# Fitting a nanobody to a mixed surface on TsaB

How can one binder cover greasy side chains while also satisfying the polar groups around them? This site on TsaB, the dimerization subunit of the tRNA threonylcarbamoyltransferase complex, mixes helix, strand and loop, with leucines and tyrosines among histidines and charged residues.

Target sequence: MSILAIDTVGIGSSIAIVDYDGNCFVERNSASNSHAESFFKTLNTLFNKYNYNYDKIDHLAVVVGPGSFTGIRVGISAAQGINLATNKPLYGVSALEVQAYAISLLCANSKKNIRAIIKNAQGFYTQLFDFNLLPLSGPTAACDPGHATSSTHMDCNLNASHAGLLVHYRLKNKQKLNEVEALYLNEPQYMKLL

Starting nanobody: QVQLQESGGGLVQPGGSLRLSCAASGSTSGIGSMGWYRQVPGKERELVATIDIVGEGPFADSARGRFTISRGNAKNTVYLQMNNLKPEDTAVYYCWSGGFYDPGSETWGQGTQVTVSS

Here is the predicted structure of the unmutated complex.
């Protein structure tokens, strides 16, 4: 199974293909804006570089947040457009669970809980997972990510390949996959900020 | 299955440099991340640095800026360049590899001693 993964919610956007064997092919969008045109240029570059097309893609994955409002909408809209045009199944993953998964791959098994922490303009997005990647808390926005000596966090540079690998892992192990639902943790101004 | 062989350890003076190497052999197609942990007697192994198949990975705060991790062209070898070594870096350094996407799939090397003293 091959997966086209889309991540436009973090600093810098990227698109990746994860093939049947789990090999990753990544293209980063070096442009500073989150326009749909820039996204499809990046996708065309990725397809041409690695000789891919939609017929070779079996599944779609998109990072649904948390992140910038505009970044979330660009990524989800692009993924939904591809889903509609190709009828390929589309799954959503949060940036927090992608980070927890990446930590679990980059570090030896410590049996400690994993705390995902993503910096944003107003503070941090955070979520706690056990060492088997089961969520122990909901995703939250906070001014302080908290210190927990009983949990693991580490900075790692994520890209769309980590989202694709998480979906590949869940498909391979017959685990639950989510439909696309945008994850907004910063409410509109008419609602009091939390 | 996967076997990891470290080399490059030894005795060095403070401020000196060492380059650790780790070569994987056996069933290497399942290797995802590779990297280095270290252990002082009586303490748990601690991460030094790891690197995934696309060249990304974490560093311990104590290693950031002084150590560099890299991966060989065939992706079966990982290197740790250690510069400006301090007595606190004295430990047994273990090569580690993780599976492609299975968190519990891992292999350890036998370890190589690094000693920093005058």

All structures and binding effects here are computed predictions, not experimental findings. Numbering is sequential along each chain, with no antibody scheme. Mutations are always in the binder, and the residues they touch are the target's. Each step modifies the incumbent, the best design so far, and is discarded unless it improves on it.

## Step 1: W96N

W96 in CDR3 lies against target L106, C107 and A108. Adding W96N should make binding much weaker. No reliable pose emerges, probably because a small amide cannot cover this nonpolar stretch as the indole does.

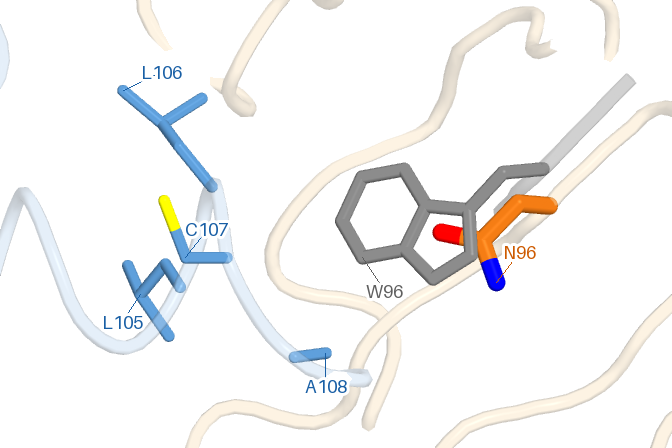
W96N near target L105 to A108, with the old side chain gray, the new one orange and target residues blue. The close-ups each come from a single predicted structure, whose polar contacts are dashed; a bond that most other predictions lack is treated as absent in the text.

## Step 2: D52G+P103Y

D52 in CDR2 hydrogen-bonds to target H162, and P103 in CDR3 rests on S104 and Y169. Predicted affinity following D52G+P103Y decreases sharply. The placement becomes uncertain. Losing the carboxylate or crowding the proline's site could each be responsible.

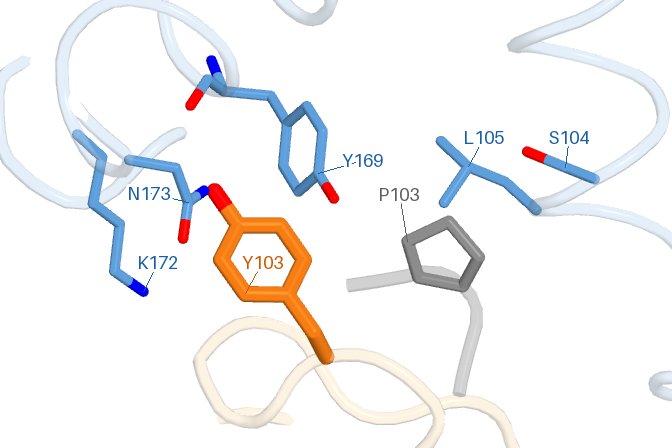
P103Y overlaid on the earlier pose, near target S104, L105 and Y169.

## Step 3: D102Q

D102 in CDR3 only grazes target L105 and Y169. The model says D102Q leaves the interface essentially intact, so the incumbent stays. Glutamine also brushes N173 but forms nothing firm, suggesting that the charge here matters little.

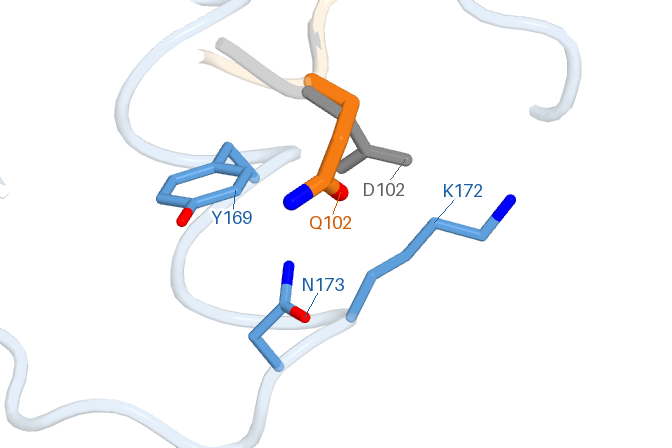
D102Q near target Y169, K172 and N173.

## Step 4: P58N+G98N

P58 in CDR2 touches target L106 and M154, while G98 in CDR3 has no steady partner. The thing to know about P58N+G98N is that it greatly strengthens the predicted interaction, giving a new incumbent.

N58 keeps the proline's partners, and N98 hydrogen-bonds to the target backbone at L105. Binder D52 and V54 gain contacts with L105 and C24, although binder E56 and Y101 each lose a hydrogen bond. The new bond from N98 is a plausible cause, but neither mutation is tested alone.

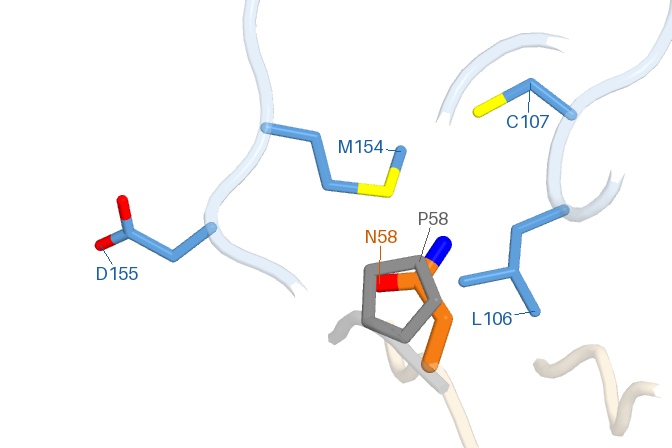
P58N near target L106, C107 and M154.

## Step 5: F100H+Y101R

In CDR3, F100 lies against target D21, G22 and L165. Binder Y101 touches H168 and K172 and hydrogen-bonds to Y20, H168 and N173. With F100H+Y101R in place, the binder is predicted to underperform the incumbent by far.

H100 bonds to the D21 backbone but loses the ring's nonpolar contacts. R101 bonds to the Y20 and D21 backbones but brings positive charge close to K172. Lost packing and repulsion may both outweigh the new bonds.

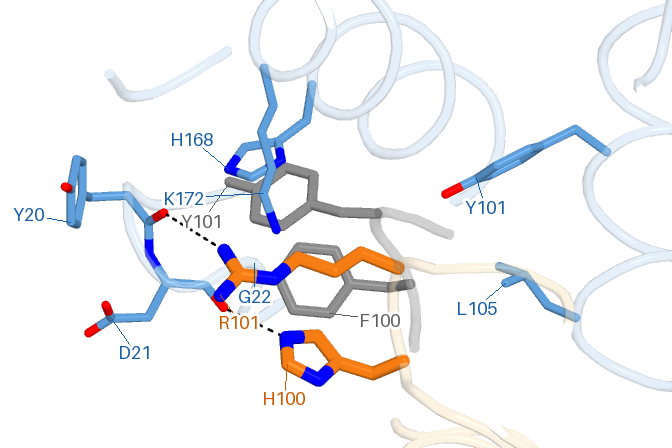
F100H+Y101R near target D21, G22, H168 and K172.

## Step 6: D102F

D102 now just brushes target Y169. Adding D102F should make binding much weaker. The model cannot settle on a pose. The sparse original contact does not explain this, though the loop may tolerate a polar side chain better than a bulky ring.

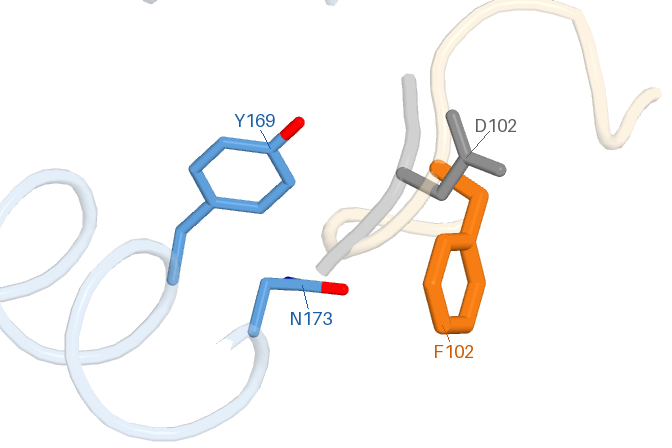
D102F near target Y169 and N173.

## Step 7: S33Y+D52Y

S33 in CDR1 hydrogen-bonds to the target backbone at L105. D52 touches L105 and L106 and bonds to H162. Computed affinity following S33Y+D52Y decreases steeply. No dependable pose remains, perhaps because one or both tyrosines overfill spaces suited to short polar groups.

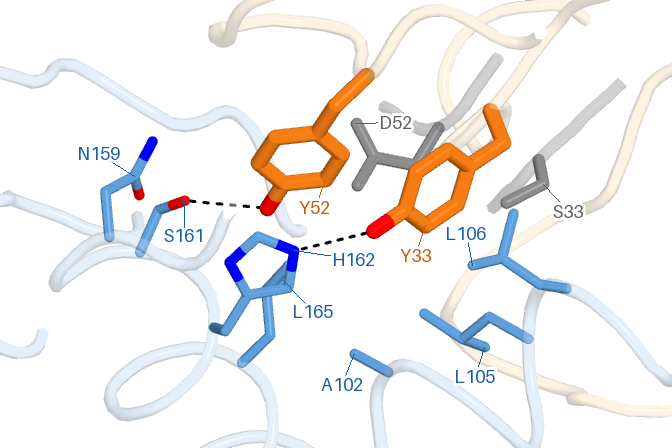
S33Y+D52Y near target L105, L106 and H162.

## Step 8: N58M

N58 sits against target L106 and M154. The model says N58M leaves binding about the same, and the incumbent keeps N58. Methionine retains both partners and adds C107. Apparently neither the amide nor extra hydrophobic reach is decisive here.

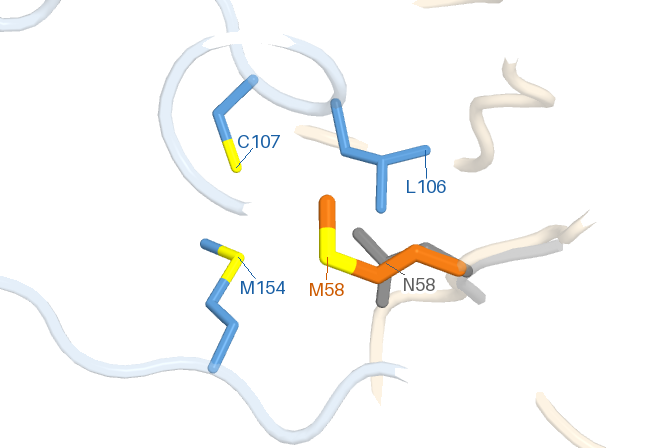
N58M near target L106, C107 and M154.

## Step 9: P103V

P103 nestles among target Y101, S104, L105 and Y169. The thing to know about P103V is that it greatly weakens the predicted interaction. Valine reaches the two tyrosines but loses S104 and L105. Proline probably supplies both a close fit and a backbone constraint that shapes CDR3.

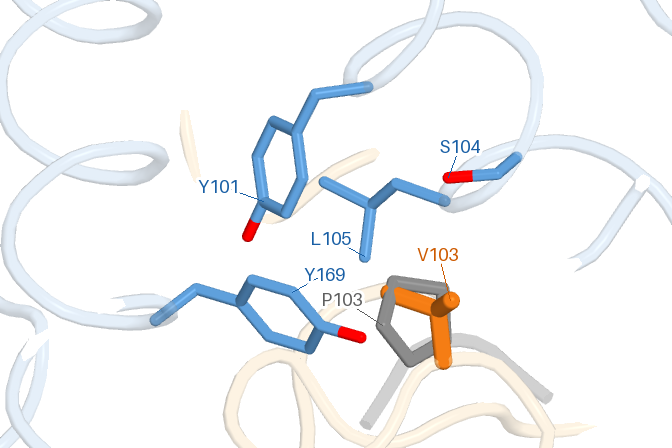
P103V near target Y101, S104, L105 and Y169.

## Step 10: T50Y

T50 in CDR2 hydrogen-bonds to the target backbone at L106. With T50Y in place, the binder is expected to fall far below the incumbent. Its pose is unresolved. Tyrosine retains a hydroxyl but probably holds it too far out, on a ring too large for the space.

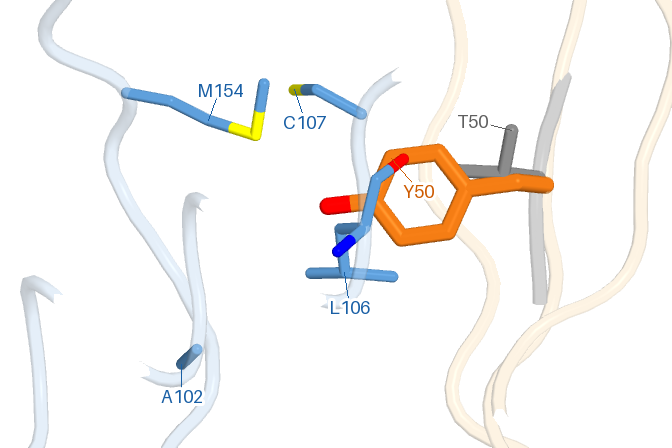
T50Y overlaid on the earlier pose, near target L106, C107 and M154.

## Step 11: W96I

W96 still spans target L106, C107 and A108. Adding W96I should make binding much weaker. Isoleucine reaches only A108, and contacts shift elsewhere: binder E56 gains a salt bridge to R28, while binder E106 loses its bond to N109. Taken with W96N, this suggests that the position needs breadth as well as hydrophobicity.

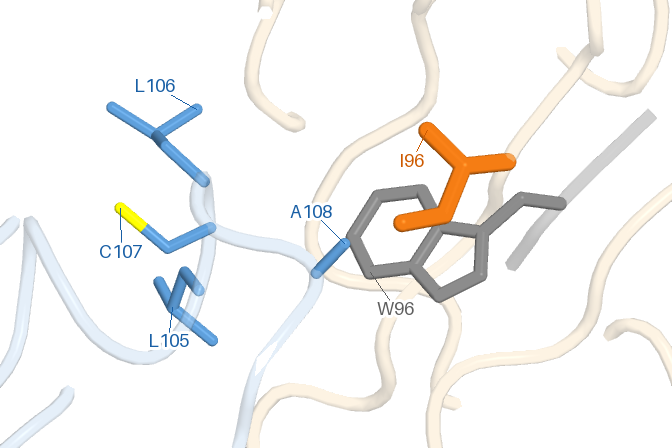
W96I near target L105 to A108.

## Step 12: Y101D+G104R

Binder Y101 touches target H168 and K172 and hydrogen-bonds to Y20, H168 and N173. G104 in CDR3 skims N109. Predicted affinity following Y101D+G104R increases, and this becomes the incumbent.

D101 gives up Y20, keeps the bonds to H168 and N173, and forms a salt bridge with K172. R104 lies against N132 and hydrogen-bonds to it, while binder F100 gains H168. An acid beside lysine plausibly fits better than the arginine of step 5, but R104 could also account for the gain.

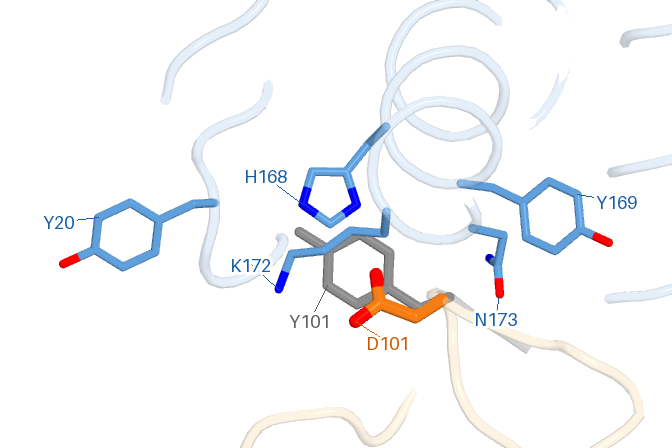
Y101D near target Y20, H168, K172 and N173.

## Step 13: S29Y+S33L

In CDR1, S29 has only a glancing contact with target D21, and S33 bonds to the L105 backbone. The model says S29Y+S33L severely weakens the interface. It finds no trustworthy pose. Leucine cannot replace serine's hydrogen bond, but both replacements of S33 come with a second mutation, so its role remains an inference.

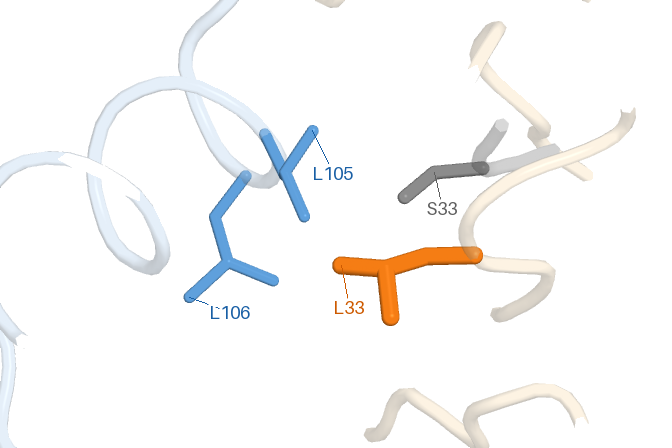
S33L near target L105 and L106.

## Step 14: G32Y+P103G

G32 in CDR1 grazes target L105, and P103 sits among target Y101, S104, L105 and Y169. The thing to know about G32Y+P103G is that it markedly weakens the predicted interaction.

Y32 touches L105 and L165 and bonds to H162, while binder D52 loses its hold on L105 and H162. G103 only brushes Y169. The tyrosine may displace an existing partner, and glycine may loosen the loop.

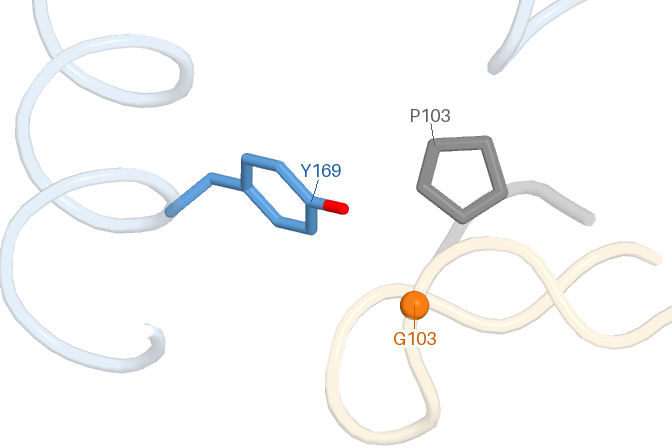
P103G near target Y169, with the earlier binder overlaid on the new pose.

## Step 15: F100S+D102E

F100 covers target D21, G22 and H168, while D102 skims Y169. With F100S+D102E in place, the binder is predicted to underperform the incumbent.

S100 makes only faint contacts, and E102 forms a salt bridge with K172. CDR2 shifts away from L105 and L106 and gains C24 and V26. The salt bridge may be too little to repay the missing ring, though the two effects are not separated.

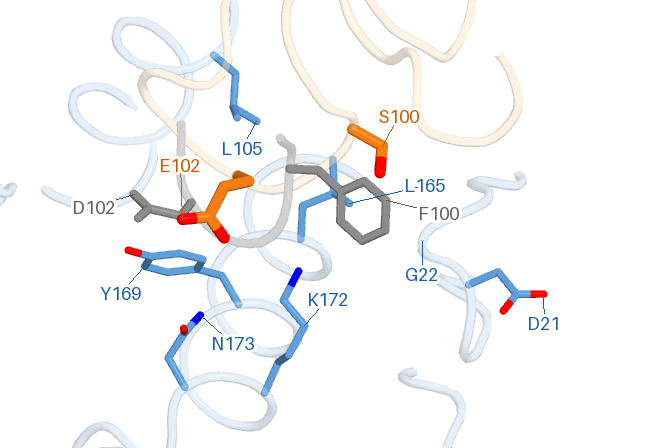
F100S+D102E near target D21, G22, L165 and K172.

## Step 16: N98F

N98 now hydrogen-bonds to the target backbone at S104 and L105. Adding N98F should make binding much weaker. No convincing pose survives. Phenylalanine cannot make those bonds and adds bulk, which supports a role for a compact polar group here.

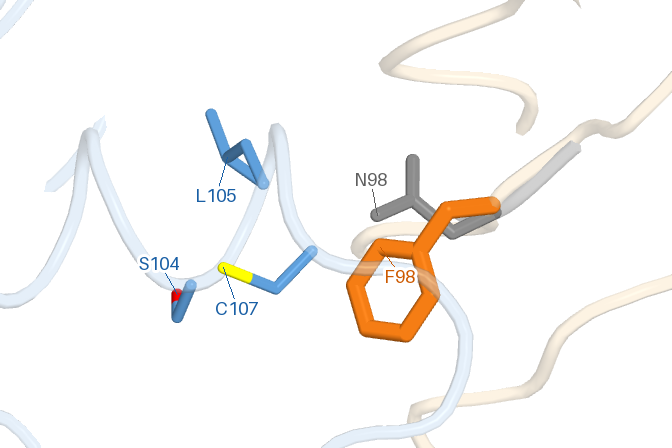
N98F near target S104, L105 and C107.

## Step 17: V54A

V54 in CDR2 touches target C24. Computed affinity following V54A increases, making this the incumbent.

Alanine keeps the C24 contact. Binder F100 gains L165 and D101 bonds to the Y169 backbone, although the D101 salt bridge to K172 and the P103 contact with L105 disappear. A smaller side chain may let the loops settle better, but the contacts give no clear explanation.

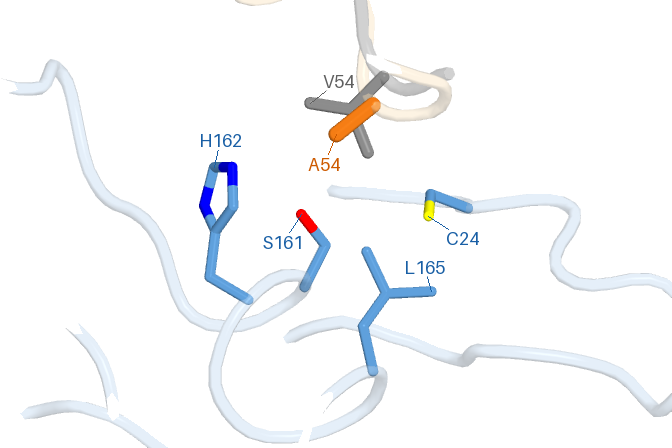
V54A near target C24, S161, H162 and L165.

## What this target wants

The best design carries V54A+P58N+G98N+Y101D+G104R. It is predicted to bind far better than the start, with a confidently modelled interface.

Final sequence: QVQLQESGGGLVQPGGSLRLSCAASGSTSGIGSMGWYRQVPGKERELVATIDIAGEGNFADSARGRFTISRGNAKNTVYLQMNNLKPEDTAVYYCWSNGFDDPRSETWGQGTQVTVSS

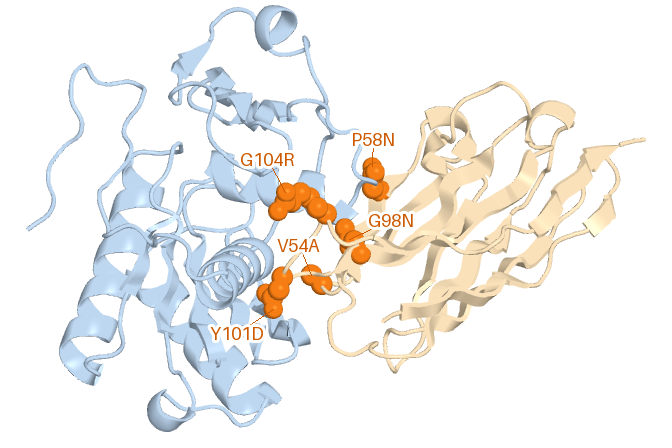
The final complex, with the target pale blue, the binder pale orange and changed side chains as orange spheres.

The predictions favor a binder that both covers the target's S104 to A108 stretch and hydrogen-bonds to its backbone. Binder W96 supplies a broad aromatic face, and compact polar S33, T50 and N98 supply bonds, with framework Y37 and W108 meeting target A108. Proline is preferred at binder position 103, against target Y101 and Y169, and alanine beats valine at position 54.

Evidence from paired mutations is less direct. It favors keeping S33, D52 beside target H162, and F100 over target G22 and L165. It also favors aspartate at 101 near target H168 and K172, together with arginine at 104 near target N132. Position 58 accepts asparagine or methionine, and 102 accepts aspartate or glutamine.

The predictions argue against shrinking W96, replacing P103, or putting aromatic bulk at 50, 98 or 102. More tentatively, they disfavor large residues at 32, 33 and 52, and positive charge beside target K172.